User: An aromatic ring stands out at this site on the target, an isochorismatase-like domain-containing protein from Mesangiospermae. What is it?

The target sequence: MASSTAMLVIDMQNDFILPDAPMRVDGGEAIVSNVIKAVSVARERGILVIWVVREHDRAGRDVELFRRHLYASGNGPTTKGTKGAELIDGLVPKEGEYKLVKTRFSAFFDTHLNSLLQSNGIKSLVVVGVQTPNCIRQTVFDAVALNYLPVTVIVDATAAKTPEVHAANIFDMKNIGVETVTLEAWCCPDA

The starting minibinder: SRELIRLQERLLAELQRKLAELNNGQMPDPEEKSGISQADHREFIQMMIAAFKRSIAEEKAAQ

A model of the two together, with the target as the first chain:
Amino acid sequence: MASSTAMLVIDMQNDFILPDAPMRVDGGEAIVSNVIKAVSVARERGILVIWVVREHDRAGRDVELFRRHLYASGNGPTTKGTKGAELIDGLVPKEGEYKLVKTRFSAFFDTHLNSLLQSNGIKSLVVVGVQTPNCIRQTVFDAVALNYLPVTVIVDATAAKTPEVHAANIFDMKNIGVETVTLEAWCCPDA
Amino acid sequence: SRELIRLQERLLAELQRKLAELNNGQMPDPEEKSGISQADHREFIQMMIAAFKRSIAEEKAAQ
């Protein structure tokens, strides 16, 4: 039975999450177990899981201009084919789930995400991953602009560098009609 | 894992420090104000504290 909901798992990659990561999101490692649980629940409910990852050319030819200097030596963050670009341990895509590669903050920007969602009859989104002020924010704002409803952010399965940045961005999203819920509330909605 | 528990405990401690600052009447820098009321900010921090206390408890029980 196909659901009209998809889950976007955003940027849960080694180069954003691990302690030594070049682009570490300091709050990211603490949410990994919650993201794993969110994915498990999504699968039980028949929610389409889309793995959104950032992957870049080793020479930095497709990165934002402000990041290009990070690729001067050919070992920049999330270079395609490197361990840094791989998902963190414990997050393993299953057959029938989609991998979407992006080169910008928004998962919608210059990708086929919207056509993928439309062709699968998706009308609503659940968003987990990193980082709240960047990839999460721009993706969620685009989703609202594209009339996905509801758009839900699981607040303890998303993270930013600090709790203050996280809170500010969650409230900005709430102010544009985004559902902001804890994992427990999302897992047990009739409590 | 013990590493995950330690990371979650550090995040919890940071959230608790922020709550204490809010409870002591320390005002945010006006230039950093985002239109969030102090009451809403406190409620969000309290919610995050509760969520990570549960996550830590679950992780400990799984060991």

Expert: It is the target's F171, which shares a helix with the nonpolar A167 and I170. Elsewhere the site offers polar and acidic side chains. All the structures and effects discussed here come from a prediction model, and measured binding could differ.

User: Binder L4, in the first helix, rests against target A30. Would L4F make the complex more or less stable?

Expert: Less stable, by prediction, so the starting design remains the current lead. The mutant cannot be placed reliably on the target, perhaps because the rigid ring fits poorly where leucine sits.

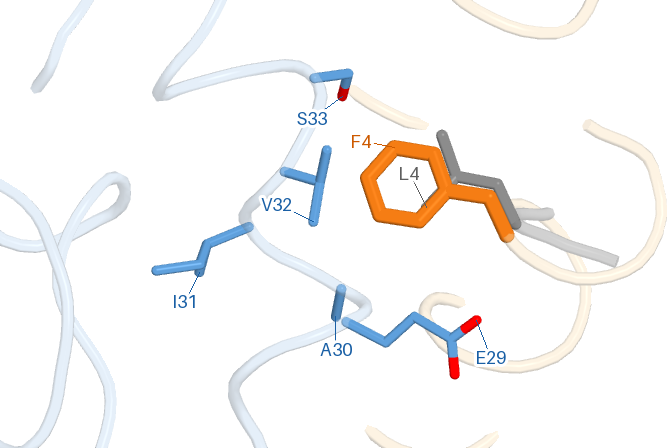
L4F overlaid on the earlier design's pose near target A30 and S33, with the old side chain gray, the new one orange and target residues blue. Each close-up shows one of several predicted models, with close polar atoms joined by dashes; the text follows the consensus of the predictions, so the two can differ.

User: In the same helix, L11 only grazes target A30 and P163. How does L11Y affect recognition of the target?

Expert: Predicted recognition improves, and this mutant becomes the current lead. Y11 lies against target G27 and A30, whose small size probably leaves room for a broad ring. Binder Q8 trades its hydrogen bond to the target's A30 backbone for one to S33, while binder L4 loses its contact with A30.

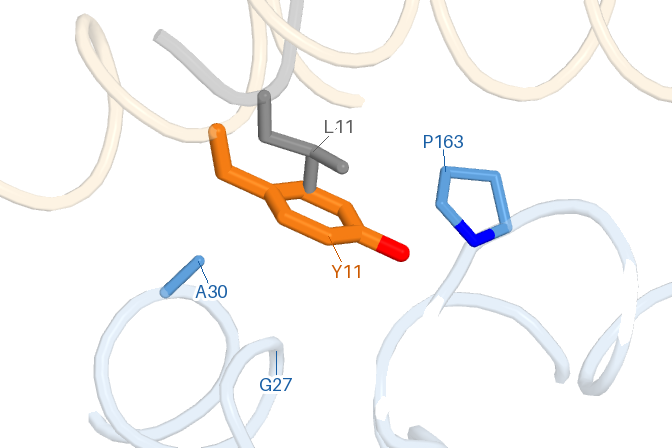
L11Y with target G27, A30 and P163.

User: Binder S34, in the second helix, brushes target A168 and D172, and I45, in the third, brushes target P163. Are S34I and I45F together expected to increase affinity?

Expert: No, a decrease is expected, and neither is kept. F45 settles against target P163, while I34 finds no lasting partner. These contacts do not explain the decline or show which mutation causes it.

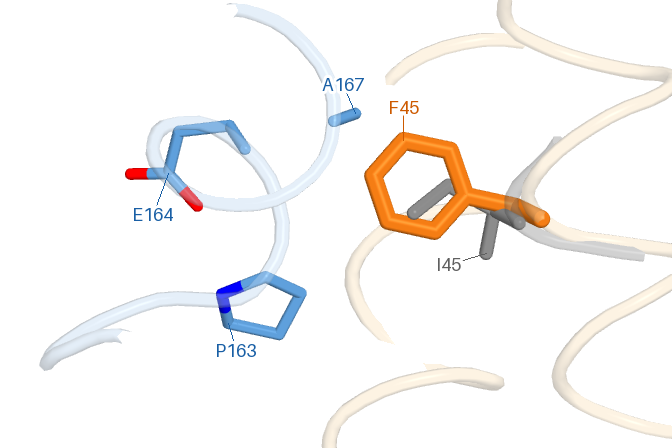
I45F with target P163, E164 and A167.

User: In the binder's third helix, M47 touches target T182, and F52 touches target A30 and D156. Does M47V with F52I reduce the binder's hold?

Expert: Yes, the modelled hold is greatly reduced, so the current lead stands. No dependable bound arrangement emerges. Both replacements are shorter and branch near the backbone, which may cost reach and helix stability, though their effects cannot be separated.

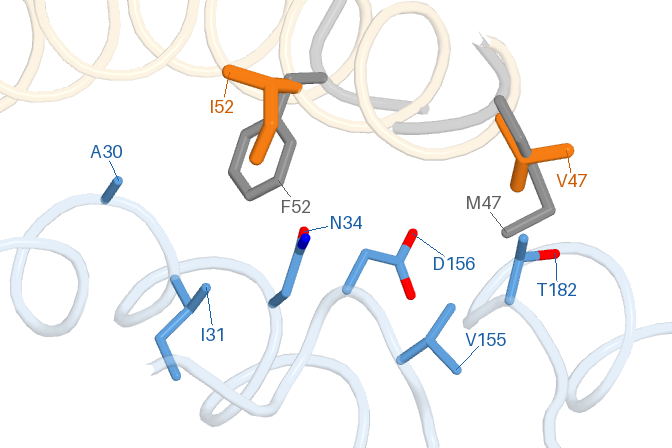
F52I and M47V with target A30, D156 and T182.

User: Back at binder S34, with its faint contact to target A168 and D172, would S34H alone strengthen the grip?

Expert: Yes, it strengthens predicted binding and joins the current lead. H34 has no consistent contact with the target in this mutant, so the interface offers no clear explanation.

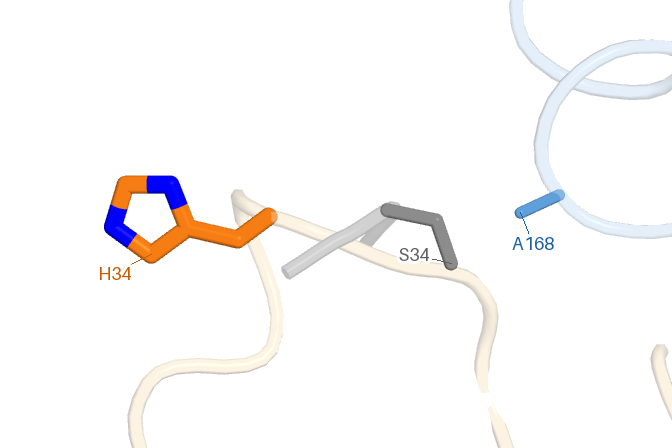
S34H near target A168.

User: Binder S55, in the third helix, hydrogen-bonds to target N34. Is the S55I mutant better, worse or the same as the current lead?

Expert: Far worse in predicted binding, so serine stays. The model cannot settle on a placement. Isoleucine removes the bonding hydroxyl and adds nonpolar bulk beside an amide, and either change could be responsible.

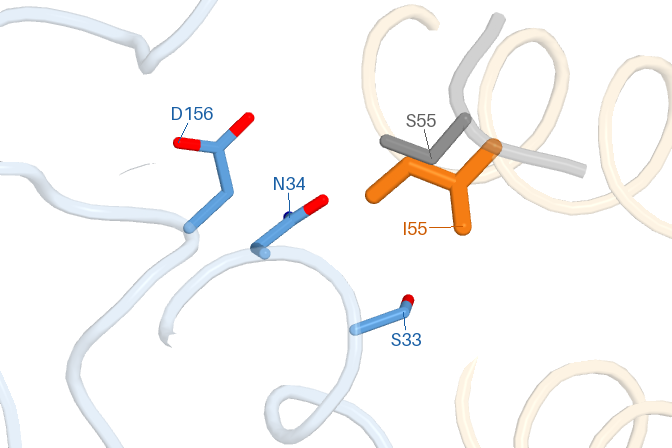
S55I with target S33, N34 and D156.

User: Binder F44, also in the third helix, nestles among target V155, H166, A167, I170 and F171. Would F44L make the complex more or less stable?

Expert: Much less stable, according to the model, and F44 is retained. The mutant has no convincing bound position. Leucine is still hydrophobic, which suggests that this patch needs the size and flat face of the ring as well.

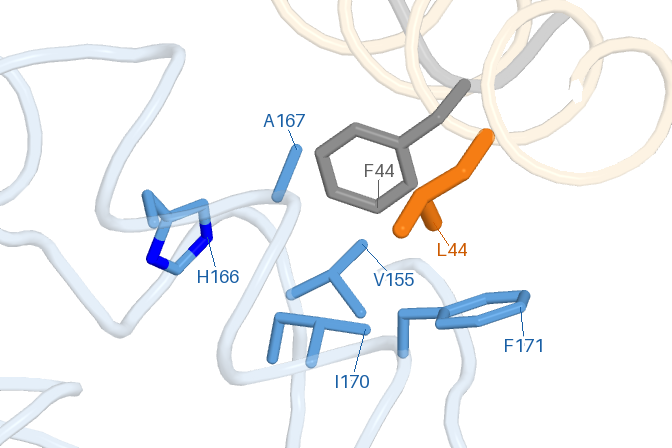
F44L with target V155, H166, A167, I170 and F171.

User: Take F44 in that patch again, along with binder A51, which meets target D156 two turns along. What do F44I and A51I do to recognition?

Expert: Predicted recognition suffers badly, and both are dropped. Where the binder would sit is uncertain. Losing the ring could be enough, as F44L suggests, so the effect of extra bulk at position 51 remains unknown.

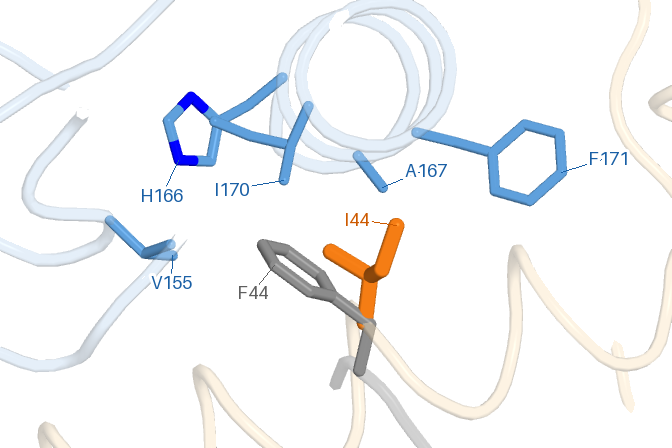
F44I with target V155, H166, A167, I170 and F171.

User: Binder Y11 now contacts target G27, A30 and P163, and binder S55 bonds to target N34. Is Y11W with S55N expected to increase affinity?

Expert: No, a large decrease is expected, leaving the current lead unchanged. The model finds no trustworthy complex. Tryptophan is still aromatic and asparagine still polar, but each is larger than the residue it replaces, so either might fit poorly.

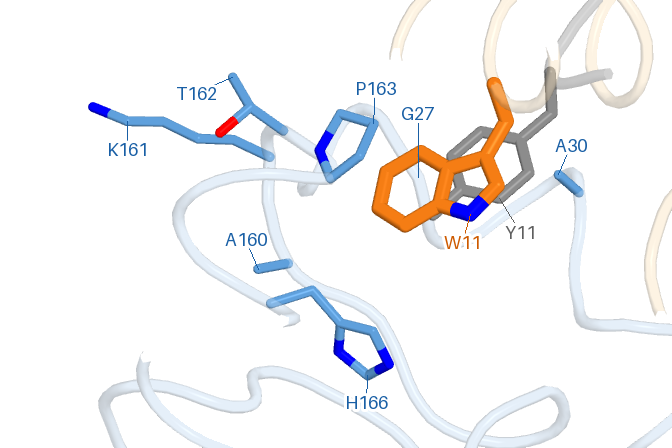
Y11W with target G27, A30, P163 and H166.

User: Binder Q8, in the first helix, lightly touches target A30, S33 and N34. Does Q8Y reduce the hold?

Expert: Yes, the computed hold falls sharply, so Q8 stays. The mutant's position on the target is unresolved. Light contact need not mean spare room, and a stiff ring may crowd a spot that accommodates flexible glutamine.

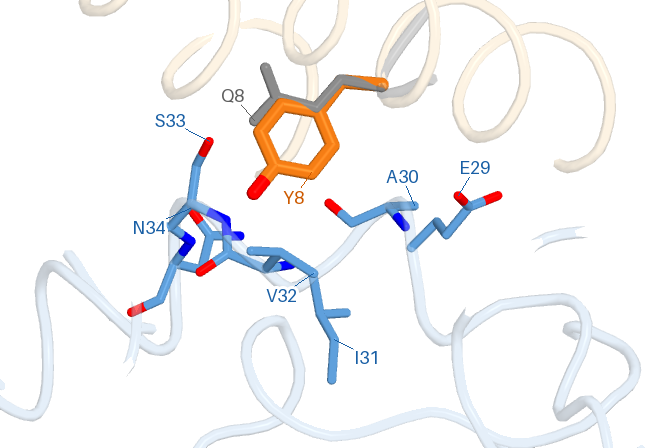
Q8Y overlaid on the earlier design's pose near target A30, S33 and N34.

User: Its neighbour L7 leans on target E29. Would L7A strengthen the grip?

Expert: Yes, predicted binding is stronger, and L7A enters the current lead. A7 still meets target E29. Elsewhere, binder E59 gains a hydrogen bond to target S33, and binder H41 loses contact with target E164. Alanine favors helices and may let the binder settle with less greasy bulk beside a charged residue.

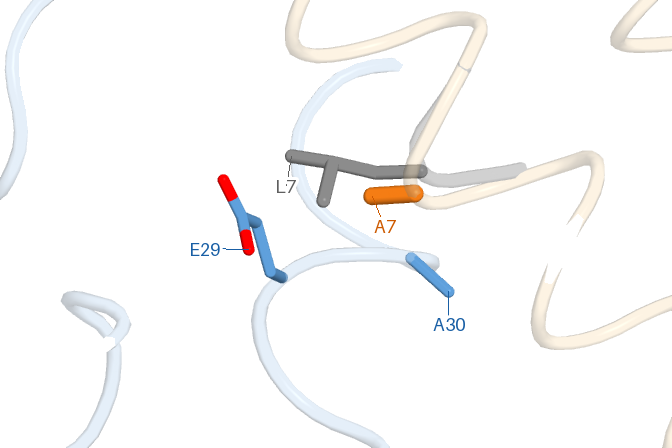
L7A with target E29 and A30.

User: Binder R54, in the third helix, lies against target E184 and forms a salt bridge with it. Is R54K better, worse or the same for binding?

Expert: About the same in the prediction, so R54 remains. Lysine preserves both the packing and the salt bridge, suggesting that either positive side chain serves.

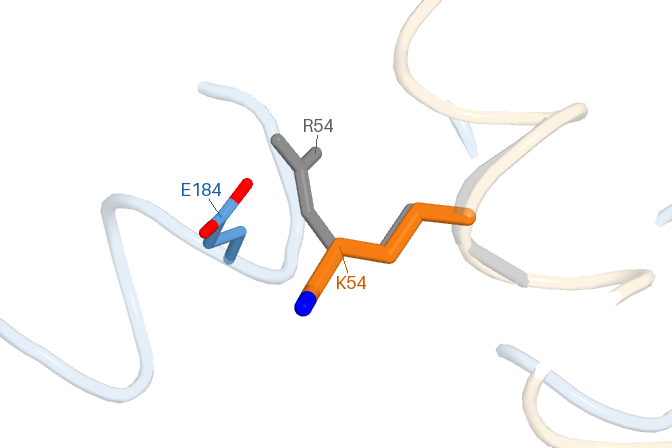
R54K with target E184.

User: Binder E14, in the first helix, touches target P163. Would the complex be more or less stable with E14L?

Expert: About equally stable, as modelled, and the mutation is not carried forward. Leucine touches the same proline, so the carbon stem of glutamate probably supplies enough nonpolar contact already.

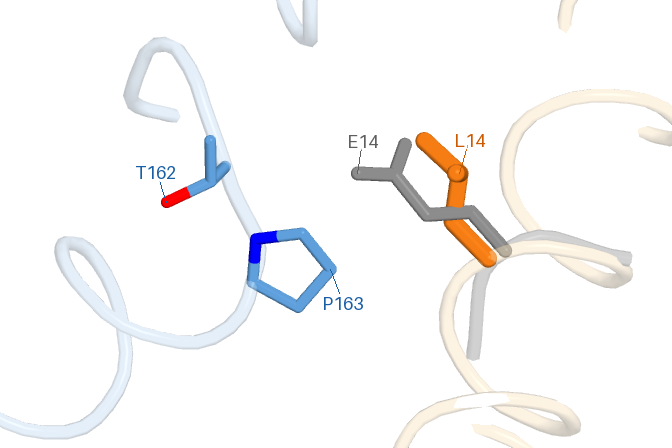
E14L with target T162 and P163.

User: Binder Y11 covers target G27, A30 and P163, while binder A51 meets target D156. How do Y11Q and A51S together affect recognition?

Expert: Recognition is predicted to suffer, so neither is adopted. Q11 keeps only the contact with target A30, while S51 stays against target D156 and adds a hydrogen bond to it. Binder F52 loses its contact with D156, and binder Q8 replaces E59 in bonding to target S33. Lost aromatic packing may outweigh the new bonds, although neither mutation is tested alone.

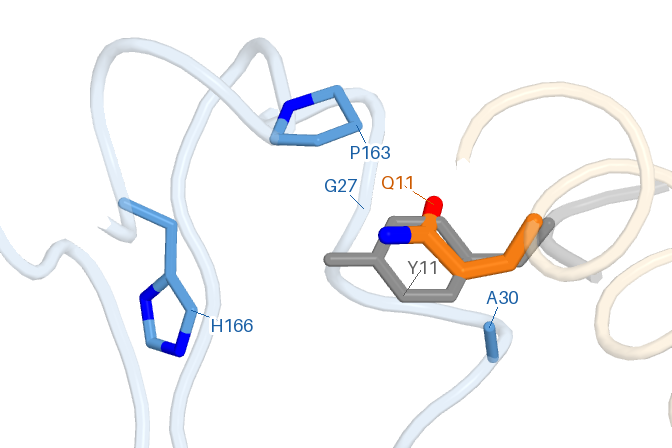
Y11Q with target G27, A30 and P163.

User: Binder E58, late in the third helix, forms a salt bridge with target K37. Is E58A expected to increase affinity?

Expert: No, essentially no change is expected, and the current lead keeps E58. Alanine makes no persistent target contact. The bridge may be worth little, or alanine's preference for helices may offset its loss.

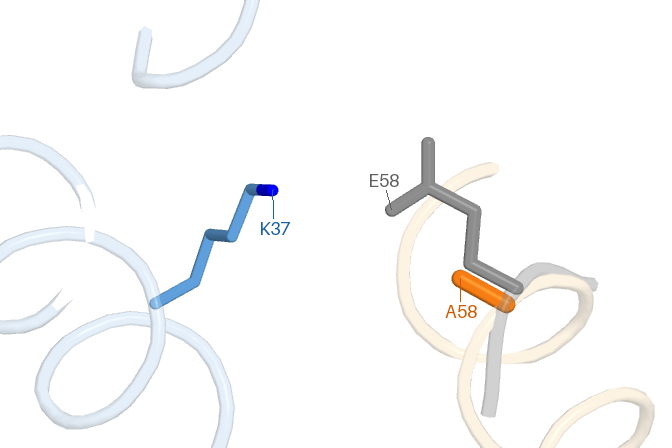
E58A with target K37.

User: In the binder's third helix, H41 skims target A167, and E59 hydrogen-bonds to target S33. Does H41F with E59Q reduce the hold?

Expert: No, the predicted hold becomes much firmer, making this mutant the current lead. F41 presses against target E164 and A167, and Q59 keeps the bond to target S33. Binder L4 now touches S33 too, and binder Q8 bonds to both S33 and the target's A30 backbone. Binder Y11 loses contact with target P163, and binder R10 no longer sits close to the similarly charged target R24. Added ring packing, extra hydrogen bonds and less repulsion could all contribute, but the credit belongs to the pair of mutations.

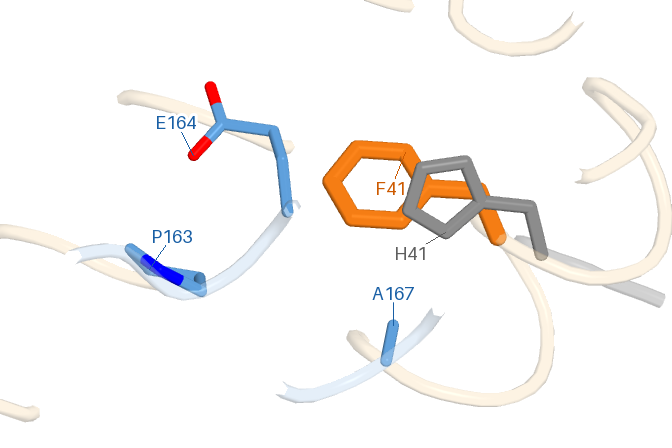
H41F with target P163, E164 and A167.

User: Which design comes out best overall?

Expert: The one carrying L7A, L11Y, S34H, H41F and E59Q. It is predicted to bind far better than the start, and its interface is modelled with confidence.

Its sequence: SRELIRAQERYLAELQRKLAELNNGQMPDPEEKHGISQADFREFIQMMIAAFKRSIAEQKAAQ

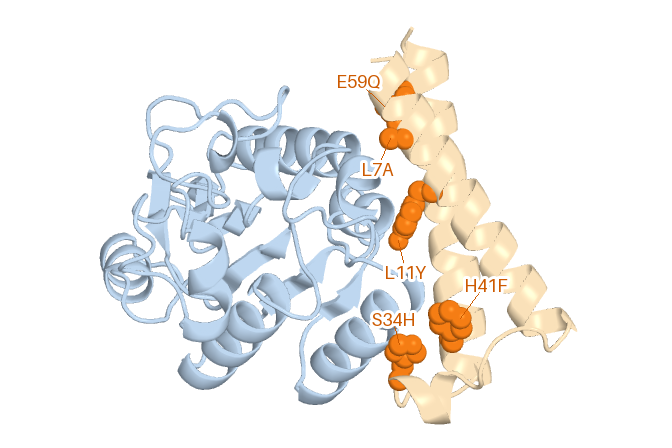
The whole final complex, with the target pale blue, the binder pale orange and side chains that differ from the start as orange spheres.

User: What does this target want from a binder?

Expert: The predictions favor aromatic rings at particular places. The clearest are binder F44, against the target patch around I170 and F171, and binder Y11, over target G27 and A30. Binder F41 near target A167, F52 between target A30 and D156, and the flexible M47 on target T182 also appear useful, though their evidence comes from paired mutations.

Around target S33 and N34, the favored design has modestly sized hydrogen-bonding side chains in Q8, S55 and Q59. Alanine is preferred to leucine at binder position 7, and histidine to serine at 34, where it touches target E164 in the final complex. There is more latitude elsewhere on the binder, with arginine or lysine at 54, glutamate or leucine at 14, and glutamate or alanine at 58.

The predictions argue against replacing the binder's F44 ring with a smaller aliphatic side chain, putting nonpolar bulk at 55, or introducing phenylalanine at 4 or tyrosine at 8.